# Substitutions in an antibody Fv modelled against an Alteromonadales DUF6957 protein

The target is a DUF6957 domain-containing protein from Alteromonadales, and the sequence used may represent one domain of it. The site combines a largely hydrophobic surface of helices and strands with neighbouring loops that carry several basic residues.

Target sequence: MSLKTFVKNWSVVYVNDELTQLRVLWAIIEMDERNRFKSGDYVCSSRILYIEDNIARTHTGSLYVLTGLGSEYTASFEDLIQLIEGHSPSELNLELKY

Starting Fv: VH: EVQLVESGGGLIQPGGSLRLSCAASGFTFSKSDMSWVRQAPGKGLEWVSVIFRDGETYYADSVKGRFTISRDNSKNTLYLQMSSLRAEDTAVYYCARSYGSFGFYWGQGTMVTVSS VL: DIQMTQSPFTLSASVGDRVTITCRASQSINNALNWYQQKPGKAPKLLIYAARSLMSGVPSRFSGSESGTDFTLTISSLQPEDFATYYCQQDYSVETTFGQGTKVEIK

Here is the predicted structure of the unmutated complex.
């Protein structure tokens, strides 16, 4: 059983990419079975490999359980730097994909 | 402005140990993935190790068991502890901030020479 | 590990020439392919990320392209400041790897 990180208010962010599917997750920690993050803190993940059954797996092997509804955004490289620093997609006025 | 300043390089004999440091500024160090990359004189780039923001570490086969990457988030400092050094470890060692799959930002490097 | 086969190792060219450098990945890496420029005594500088995206401040004469596992860096009209060594990097796997480099020299 792989340990999981449960997140809410999550966003899948496509970085400078119509063709490449390079994506990261930005979300609020709900609960972290690995005890790395506190509830209510943000996370900006490494690259998402795939999302299946509301679980996002990243290339570093982390598993994020996506709770509730989420959003999809596009971002520039400069926006990605800000997301890593803790600015949310809405704070950055990122463009919704839908 | 992002800055990465490596230090701790020098001349060491084979079998010796050396600890490299990288002082980081201009970004939130604790939220960033960090790597070491080396370049032997006149040769290409060789990735050495990464430490991710969640603390996971990975190593190139050539250094596994001899090198340890670590970080001190309270000091904004990345480390590489090198032991059992060999002549083929002679290189400039670069500290790098990784942007996931979107490339590296590099420090200036520090020279490590392993010679009798 | 994912092997990156970069060619040529050395390229002689004149100012104004079109220069093409190729990297082949040993397996699919999607577009997680980056290009760096390195001048003697300096650290590498990121030119292109995600195979085709130019970093801010990189001249438009640089471009990247991909076809399957083949990736190309093109300099459309070589300038004096472009004589350097170029590296590709796959950053798809955790164990990132570099091509062996291409030194672009004055003919």
């Amino acid at each position: 059983m792989s340990l999981k990180t449960f997140v809410k208010n999550w966003s899948v962010v496509y970085v400078n990419d119509e063709l490449t599917q390079l994506r990261v997750l930005w979300a609020i920690i709900e609960m972290d079975e690995r005890n790395r993050f506190k509830s209510g803190d943000y996370v900006c993940s490494s690259r998402i490999l795939y999302i299946e059954d509301n679980i996002a797996r990243t290339h570093t092997g982390s598993l994020y359980v996506l709770t509730g509804l989420g959003s999809e955004y596009t971002a520039s490289f400069e926006d990605l730097i800000q997301l890593i620093e803790g600015h949310s997609p809405s704070e950055l006025n990122l463009e919704l994909k839908y | 402005e992002v800055q990465l300043v490596e230090s701790g390089g020098g001349l060491i004999q084979p079998g010796g140990s050396l600890r490299l440091s990288c002082a980081a500024s201009g970004f939130t160090f604790s939220k960033s993935d960090m790597s070491w990359v080396r370049q032997a004189p006149g040769k290409g780039l060789e990735w050495v190790s990464v430490i991710f923001r969640d603390g996971e570490t990975y190593y190139a086969d050539s250094v596994k068991g001899r090198f340890t990457i670590s970080r001190d988030n309270s000091k904004n400092t990345l480390y590489l502890q090198m032991s059992s050094l060999r002549a083929e470890d002679t290189a400039v060692y670069y500290c790098a901030r990784s942007y996931g799959s979107f490339g590296f930002y590099w420090g200036q490097g520090t020279m490590v020479t392993v010679s009798s | 590990d994912i092997q990156m086969t970069q060619s040529p190792f050395t390229l002689s060219a004149s100012v104004g020439d079109r220069v093409t450098i190729t990297c082949r990945a040993s397996q699919s890496i999607n577009n997680a392919l980056n290009w760096y420029q390195q001048k003697p005594g300096k650290a590498p500088k990121l030119l292109i990320y995600a195979a085709r995206s130019l970093m801010s401040g990189v001249p438009s004469r640089f471009s990247g392209s991909e076809s399957g596992t083949d990736f190309t860096l093109t300099i459309s009209s070589l300038q004096p400041e472009d004589f350097a060594t170029y590296y590709c990097q796959q950053d798809y796997s955790v164990e990132t790897t570099f091509g062996q480099g291409t030194k672009v020299e004055i003919k």

All structures and binding changes described here are computed from predicted interfaces, and none is measured. Binder residues carry the prefix H: or L: for the heavy or light chain and are numbered sequentially along each chain, while target residues have no prefix.

In the starting model, CDR-H3 lies against Leu22, Phe77, Leu80 and Ile81, and CDR-H2 faces Arg34, Arg36, Cys44 and Thr60. CDR-H1 reaches Asp41, Tyr42 and Glu85, and the light chain contacts include Thr20, Arg47 and His59. Each trial is made from and compared with the incumbent, the best design up to that point.

Trial 1. H:Phe102Val is predicted to leave binding about the same. In CDR-H3, the phenylalanine rests on Val15, Leu22, Phe77 and Leu80. Valine no longer reaches Val15 but keeps the others, and L:Tyr49 gains contact with Leu22. A compact hydrophobic side chain appears sufficient in this background, but it offers no advantage and is not kept.

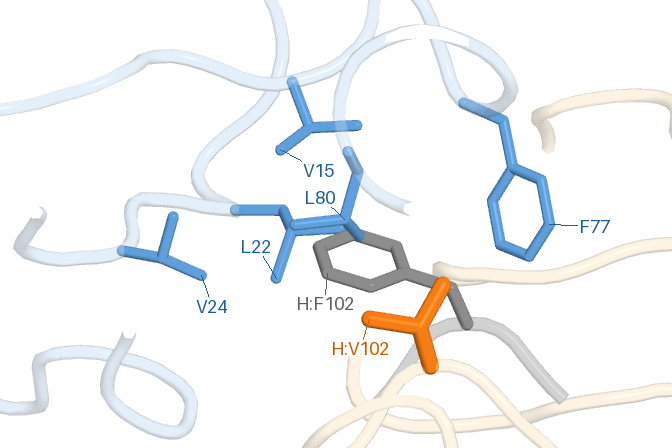
H:Phe102Val beside Val15, Leu22, Phe77 and Leu80, with the old side chain in gray, the new one in orange and target residues in blue. Each close-up shows one of several predicted models, with close polar atoms joined by dashes; a bond that most other predictions lack is treated as absent in the text.

Trial 2. H:Arg53Phe is predicted to improve binding greatly. The CDR-H2 arginine donates a hydrogen bond to the Cys44 backbone, whereas phenylalanine packs against Phe37, Val43 and Ser45. Alongside it, H:Phe52 gains contact with His59 and H:Asp54 a hydrogen bond to Thr60. Covering this partly hydrophobic patch with a ring is probably worth more than the lost polar bond. The variant becomes the incumbent.

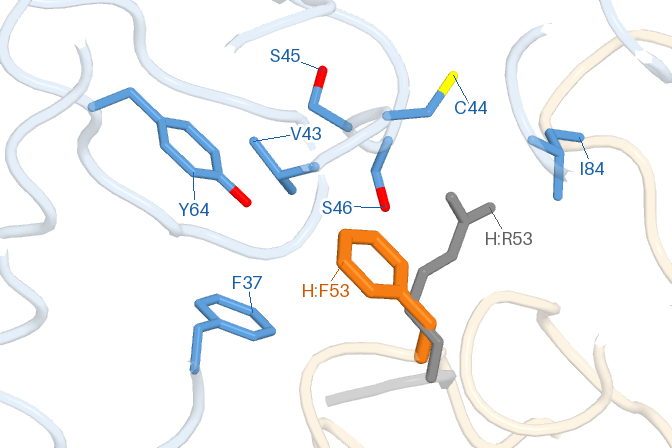
H:Arg53Phe with target residues Phe37, Val43, Cys44 and Ser45.

Trial 3. H:Lys31Tyr + H:Phe52Lys is expected to be a much weaker binder. In the incumbent, H:Lys31 of CDR-H1 forms a salt bridge with Asp41 and both packs and hydrogen-bonds with Tyr42, while H:Phe52 lies on His59 and Thr60. Tyrosine cannot supply that salt bridge, and lysine brings positive charge to an already basic region. Either could be responsible, and the variant cannot be placed reliably on the target. It is discarded.

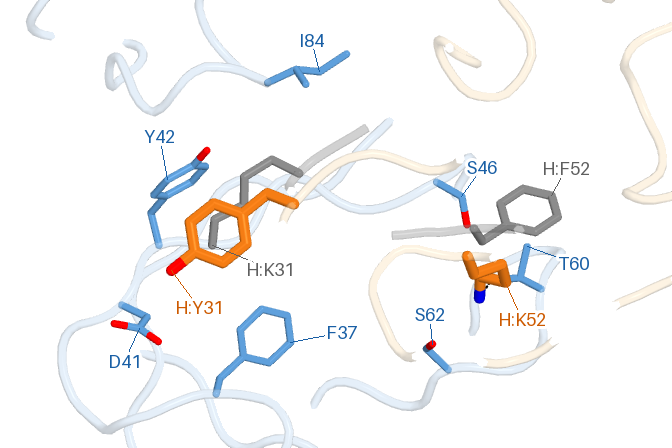
H:Lys31Tyr + H:Phe52Lys with Asp41, Tyr42, Thr60 and Ser62.

Trial 4. With H:Gly100Asp, binding is predicted to improve. The CDR-H3 glycine makes no consistent contact. Aspartate lies against Arg47, forming a salt bridge with its side chain and a hydrogen bond with its backbone. This charge pairing seems to outweigh losses elsewhere, including the hydrogen bonds from H:Tyr58 to Thr60 and from L:Ser53 to Asn16. The substitution joins H:Phe53 in the incumbent.

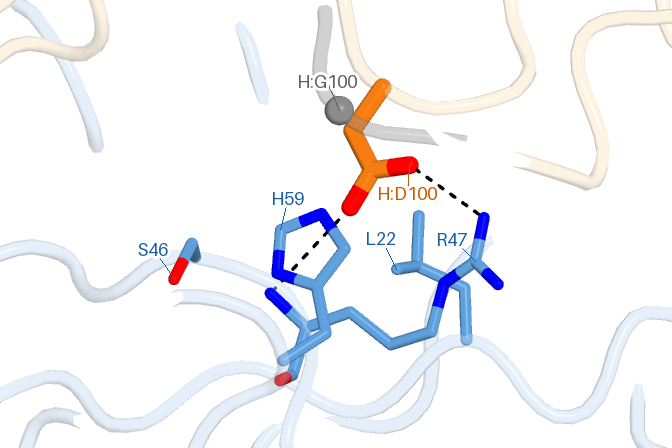
H:Gly100Asp near Ser46, Arg47 and His59.

Trial 5. H:Asp54Arg is predicted to impair binding severely. The CDR-H2 aspartate hydrogen-bonds to Thr60 and Ser62. Arginine keeps the bond to Thr60 and packs against Arg36 and Phe37, but this puts its positive charge next to that of Arg36. The Fv shifts, and H:Lys31 loses its polar links to Asp41 and Tyr42. Repulsion is a likely cause, and the aspartate stays.

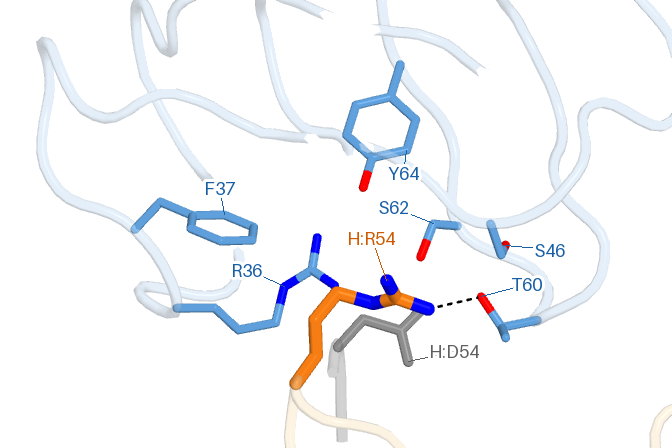
H:Asp54Arg among Arg36, Phe37, Thr60 and Ser62.

Trial 6. For H:Phe27His + H:Phe53Asn, much weaker binding is expected. H:Phe27 in CDR-H1 only grazes Glu85, whereas H:Phe53 covers Phe37, Val43, Cys44 and Ser45. No dependable binding geometry emerges for the variant. A small, polar asparagine is a poor replacement for the ring, although the change at H:27 may also disturb its own loop. Neither substitution is kept.

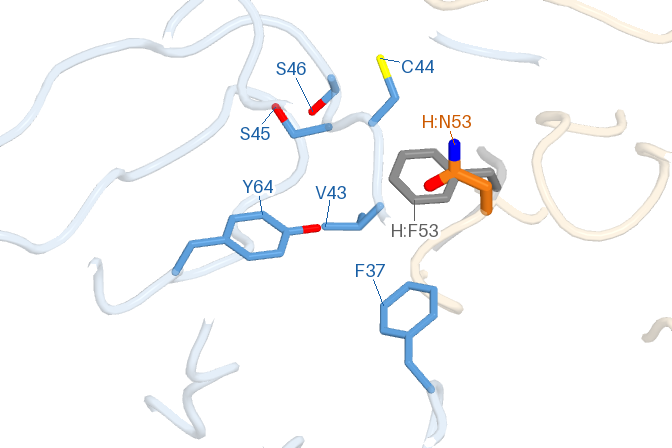
H:Phe53Asn with Phe37, Val43, Cys44 and Ser45.

Trial 7. H:Lys31Leu + H:Asp54Ser is predicted to impair binding greatly. Leucine lacks the amino group that pairs with Asp41, and serine is shorter than the aspartate that bonds to Thr60 and Ser62 and has no charge. The position of the Fv again becomes uncertain, so the new contacts are unknown. Losing either charge could explain the result, and the incumbent stands.

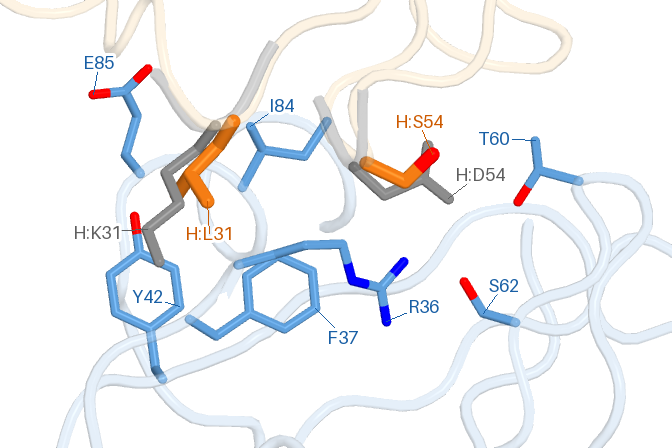
H:Lys31Leu + H:Asp54Ser laid onto the incumbent's pose, with Arg36, Tyr42, Thr60 and Ser62.

Trial 8. H:Phe102Met is expected to give a far weaker binder. In this incumbent the ring spans Val15, Asn16, Thr20, Leu22, Phe77 and Leu80. Methionine touches only the helical residues Phe77, Leu80 and Ile81. Valine, tolerated in an earlier background, retained Leu22, so the difference may lie in which surface is covered more than in aromaticity. The phenylalanine is retained.

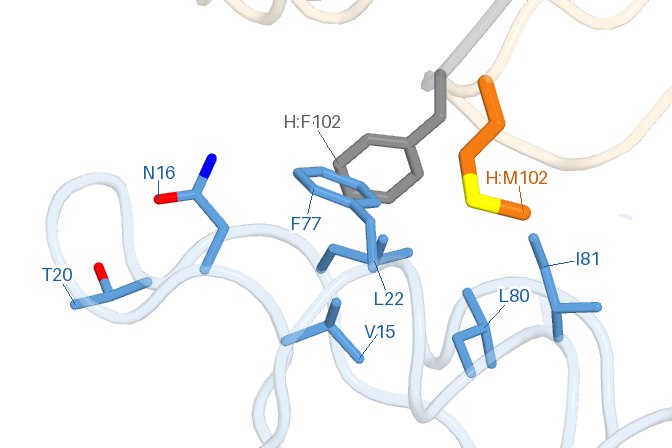
H:Phe102Met with Val15, Leu22, Phe77, Leu80 and Ile81.

Trial 9. H:Phe53Arg, which restores the starting residue, is predicted to impair binding sharply. Arginine hydrogen-bonds to the backbones of Cys44 and Ser45 but gives up the packing around Phe37 and Val43. The Fv moves, breaking polar contacts of H:Thr28 with Glu85 and of H:Lys31 with Asp41 and Tyr42. As in trial 2, backbone bonds appear not to make up for the ring, which stays.

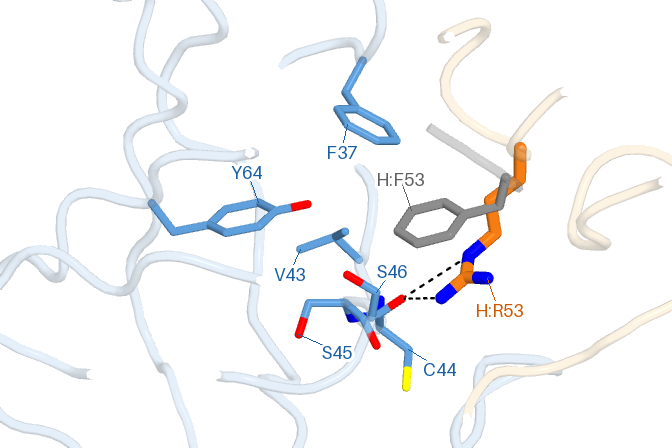
H:Phe53Arg beside Phe37, Val43, Cys44 and Ser45.

Trial 10. The H:Asp100Ile variant is expected to bind far more weakly. Isoleucine packs against Leu22, Ser46 and Arg47, but it can form neither the salt bridge nor the side-chain hydrogen bond that aspartate offers Arg47. Since aspartate also outperforms glycine, the benefit probably comes from its carboxylate and not simply from filling space. The incumbent is unchanged.

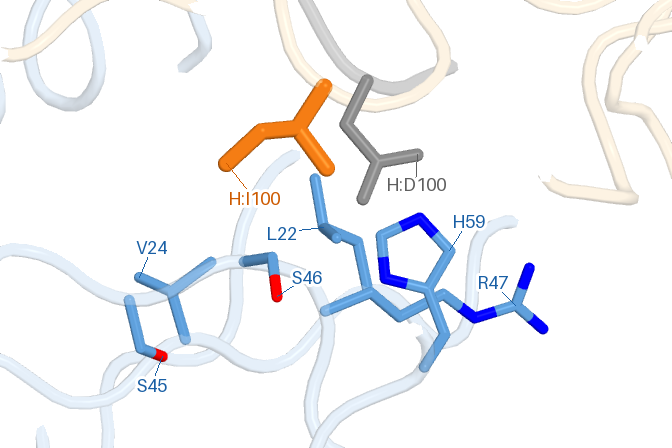
H:Asp100Ile with Leu22, Ser46, Arg47 and His59.

Trial 11. L:Asn31Trp + L:Tyr92Gly is predicted to impair binding. In CDR-L1, tryptophan spreads over Thr20, Gln21 and Leu22 but loses the asparagine's hydrogen bond to Thr20. In CDR-L3, glycine makes only marginal contact with Arg47, and the hydrogen bond from the L:Tyr92 backbone disappears. The extra packing apparently fails to offset these losses, though the two effects cannot be separated. The pair is dropped.

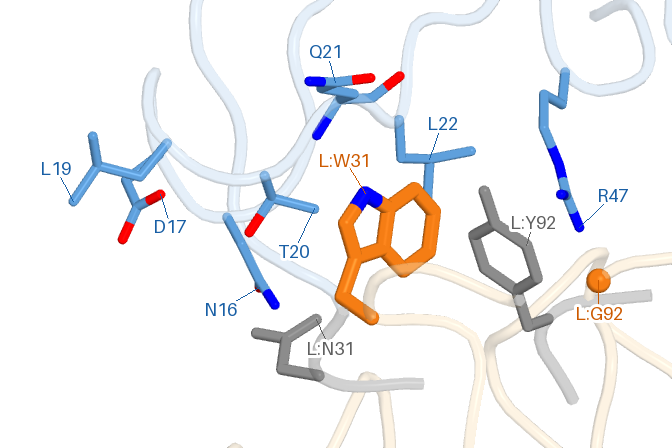
L:Asn31Trp + L:Tyr92Gly with Thr20, Gln21, Leu22 and Arg47.

Trial 12. H:Phe27Leu + H:Phe53Met yields what is expected to be a much weaker binder. H:27 remains at the fringe of Glu85. Methionine at H:53 keeps contact with Phe37 but not with Val43, Cys44 or Ser45. This suggests that a flexible hydrophobic chain covers the patch less well than a flat ring, although a contribution from H:27 cannot be excluded. Both phenylalanines remain.

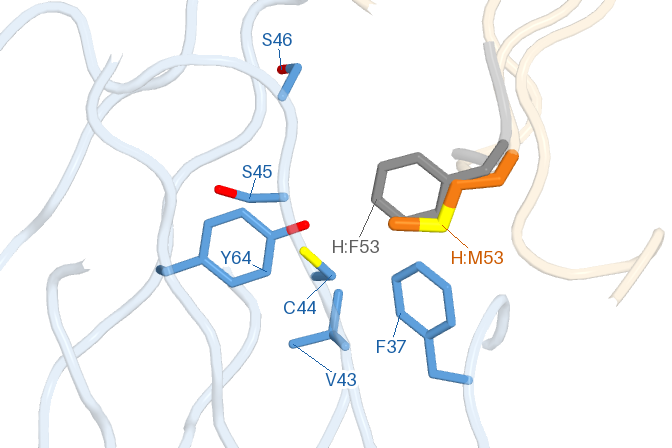
H:Phe53Met next to Phe37, Val43, Cys44 and Ser45.

Trial 13. Binding is predicted to be impaired by H:Thr28Ala + H:Phe52Val. Alanine in CDR-H1 preserves the backbone hydrogen bond to Glu85 but lacks the hydroxyl that also bonds to it. Valine retains Thr60 and loses His59, and the salt bridge between H:Asp100 and Arg47 is lost as well. Either truncation may loosen the fit, and neither is carried forward.

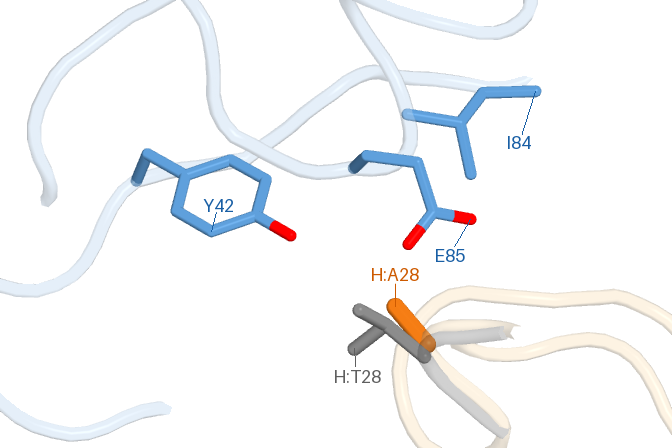
H:Thr28Ala with Tyr42, Ile84 and Glu85.

Trial 14. L:Ser53Leu is expected to be a weaker binder. The CDR-L2 serine makes only slight contact with Asn16, while leucine packs against it. However, H:Phe102 loses its own contact with Asn16, L:Asn31 loses its hydrogen bond to Thr20, and H:Phe53 leaves Cys44. A larger nonpolar group at this polar edge may disturb more than it adds, so serine is kept.

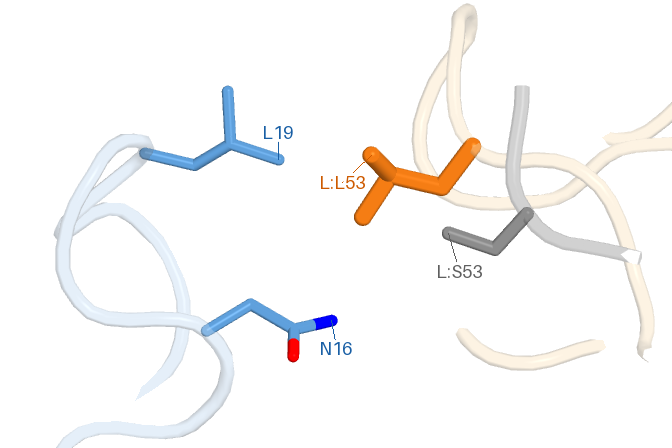
L:Ser53Leu beside Asn16 and Leu19.

Trial 15. H:Tyr99Phe + H:Phe104Ile is predicted to improve binding. In CDR-H3, the tyrosine lies on Phe77 and Ile81, whereas phenylalanine settles against Leu22, Val24, Leu80 and Ile84. H:104, previously without a stable contact, now meets Phe77. H:Asp100 gains a hydrogen bond to His59, although H:Phe102 withdraws from Val15 and Asn16. Removing the hydroxyl may let the ring enter a more hydrophobic setting, but neither substitution is tested alone. Both enter the incumbent.

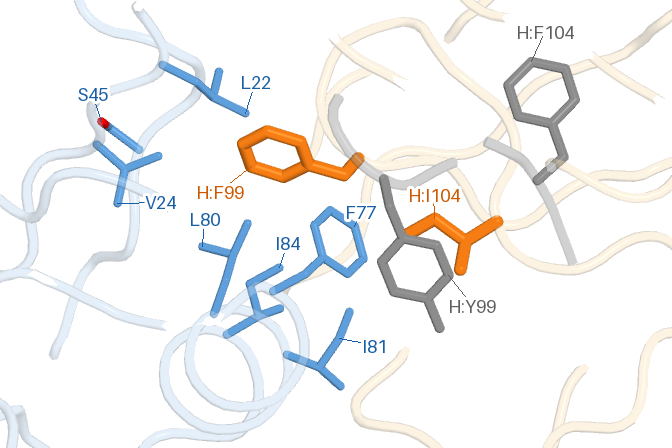
H:Tyr99Phe + H:Phe104Ile with Leu22, Val24, Phe77, Leu80 and Ile84.

Trial 16. With H:Phe52Trp, the Fv is expected to be a weaker binder. Both rings pack on Thr60, so the larger one gains no new partner. Meanwhile H:Asp54 and H:Glu56 lose their hydrogen bond and packing with Thr60, respectively, and H:Phe53 loses Cys44. The indole may crowd its CDR-H2 neighbours, and the incumbent is retained.

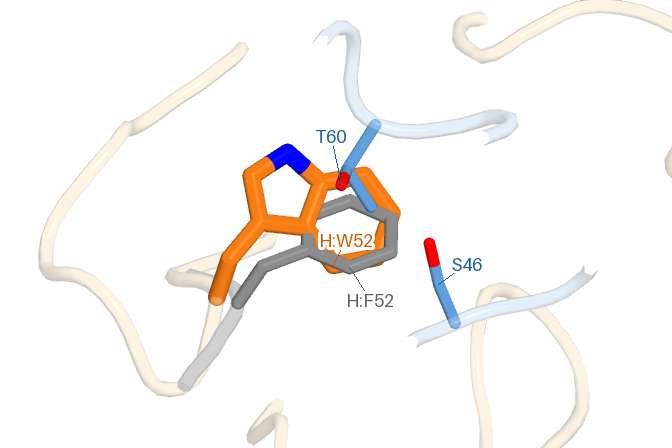
H:Phe52Trp with Ser46 and Thr60.

The best design overall is that of trial 15, carrying H:Arg53Phe + H:Tyr99Phe + H:Gly100Asp + H:Phe104Ile. It is expected to be a much stronger binder than the starting Fv, and its interface is modelled with confidence.

Final Fv: VH: EVQLVESGGGLIQPGGSLRLSCAASGFTFSKSDMSWVRQAPGKGLEWVSVIFFDGETYYADSVKGRFTISRDNSKNTLYLQMSSLRAEDTAVYYCARSFDSFGIYWGQGTMVTVSS VL: DIQMTQSPFTLSASVGDRVTITCRASQSINNALNWYQQKPGKAPKLLIYAARSLMSGVPSRFSGSESGTDFTLTISSLQPEDFATYYCQQDYSVETTFGQGTKVEIK

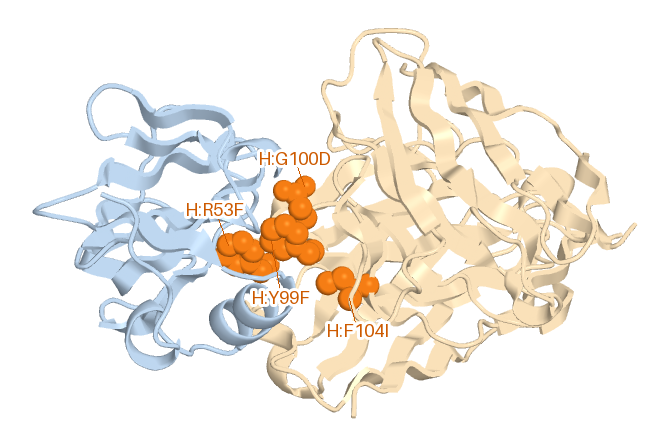
The final complex, with the target in pale blue, the binder in pale orange and the side chains that differ from the start as orange spheres.

The predictions most clearly favor an aromatic ring at H:53, covering Phe37 and Val43 to Ser45, and a carboxylate at H:100, paired with Arg47. They also favor hydrophobic CDR-H3 side chains over Leu22, Val24, Phe77, Leu80 and Ile84, supplied by H:Phe99 and H:Ile104 as a pair, together with H:Phe102. Around these, the favored design keeps H:Phe52 on Thr60 and H:Asp54 bonded to Thr60 and Ser62. It also keeps H:Lys31 at Asp41 and H:Thr28 and H:Arg97 at Glu85, though none of those three is varied alone. The predictions disfavor positive charge at H:53 or beside Arg36, a hydrophobic replacement for H:Asp100, methionine at H:102, and extra bulk at H:52 or L:53, where it comes at the cost of neighbouring contacts.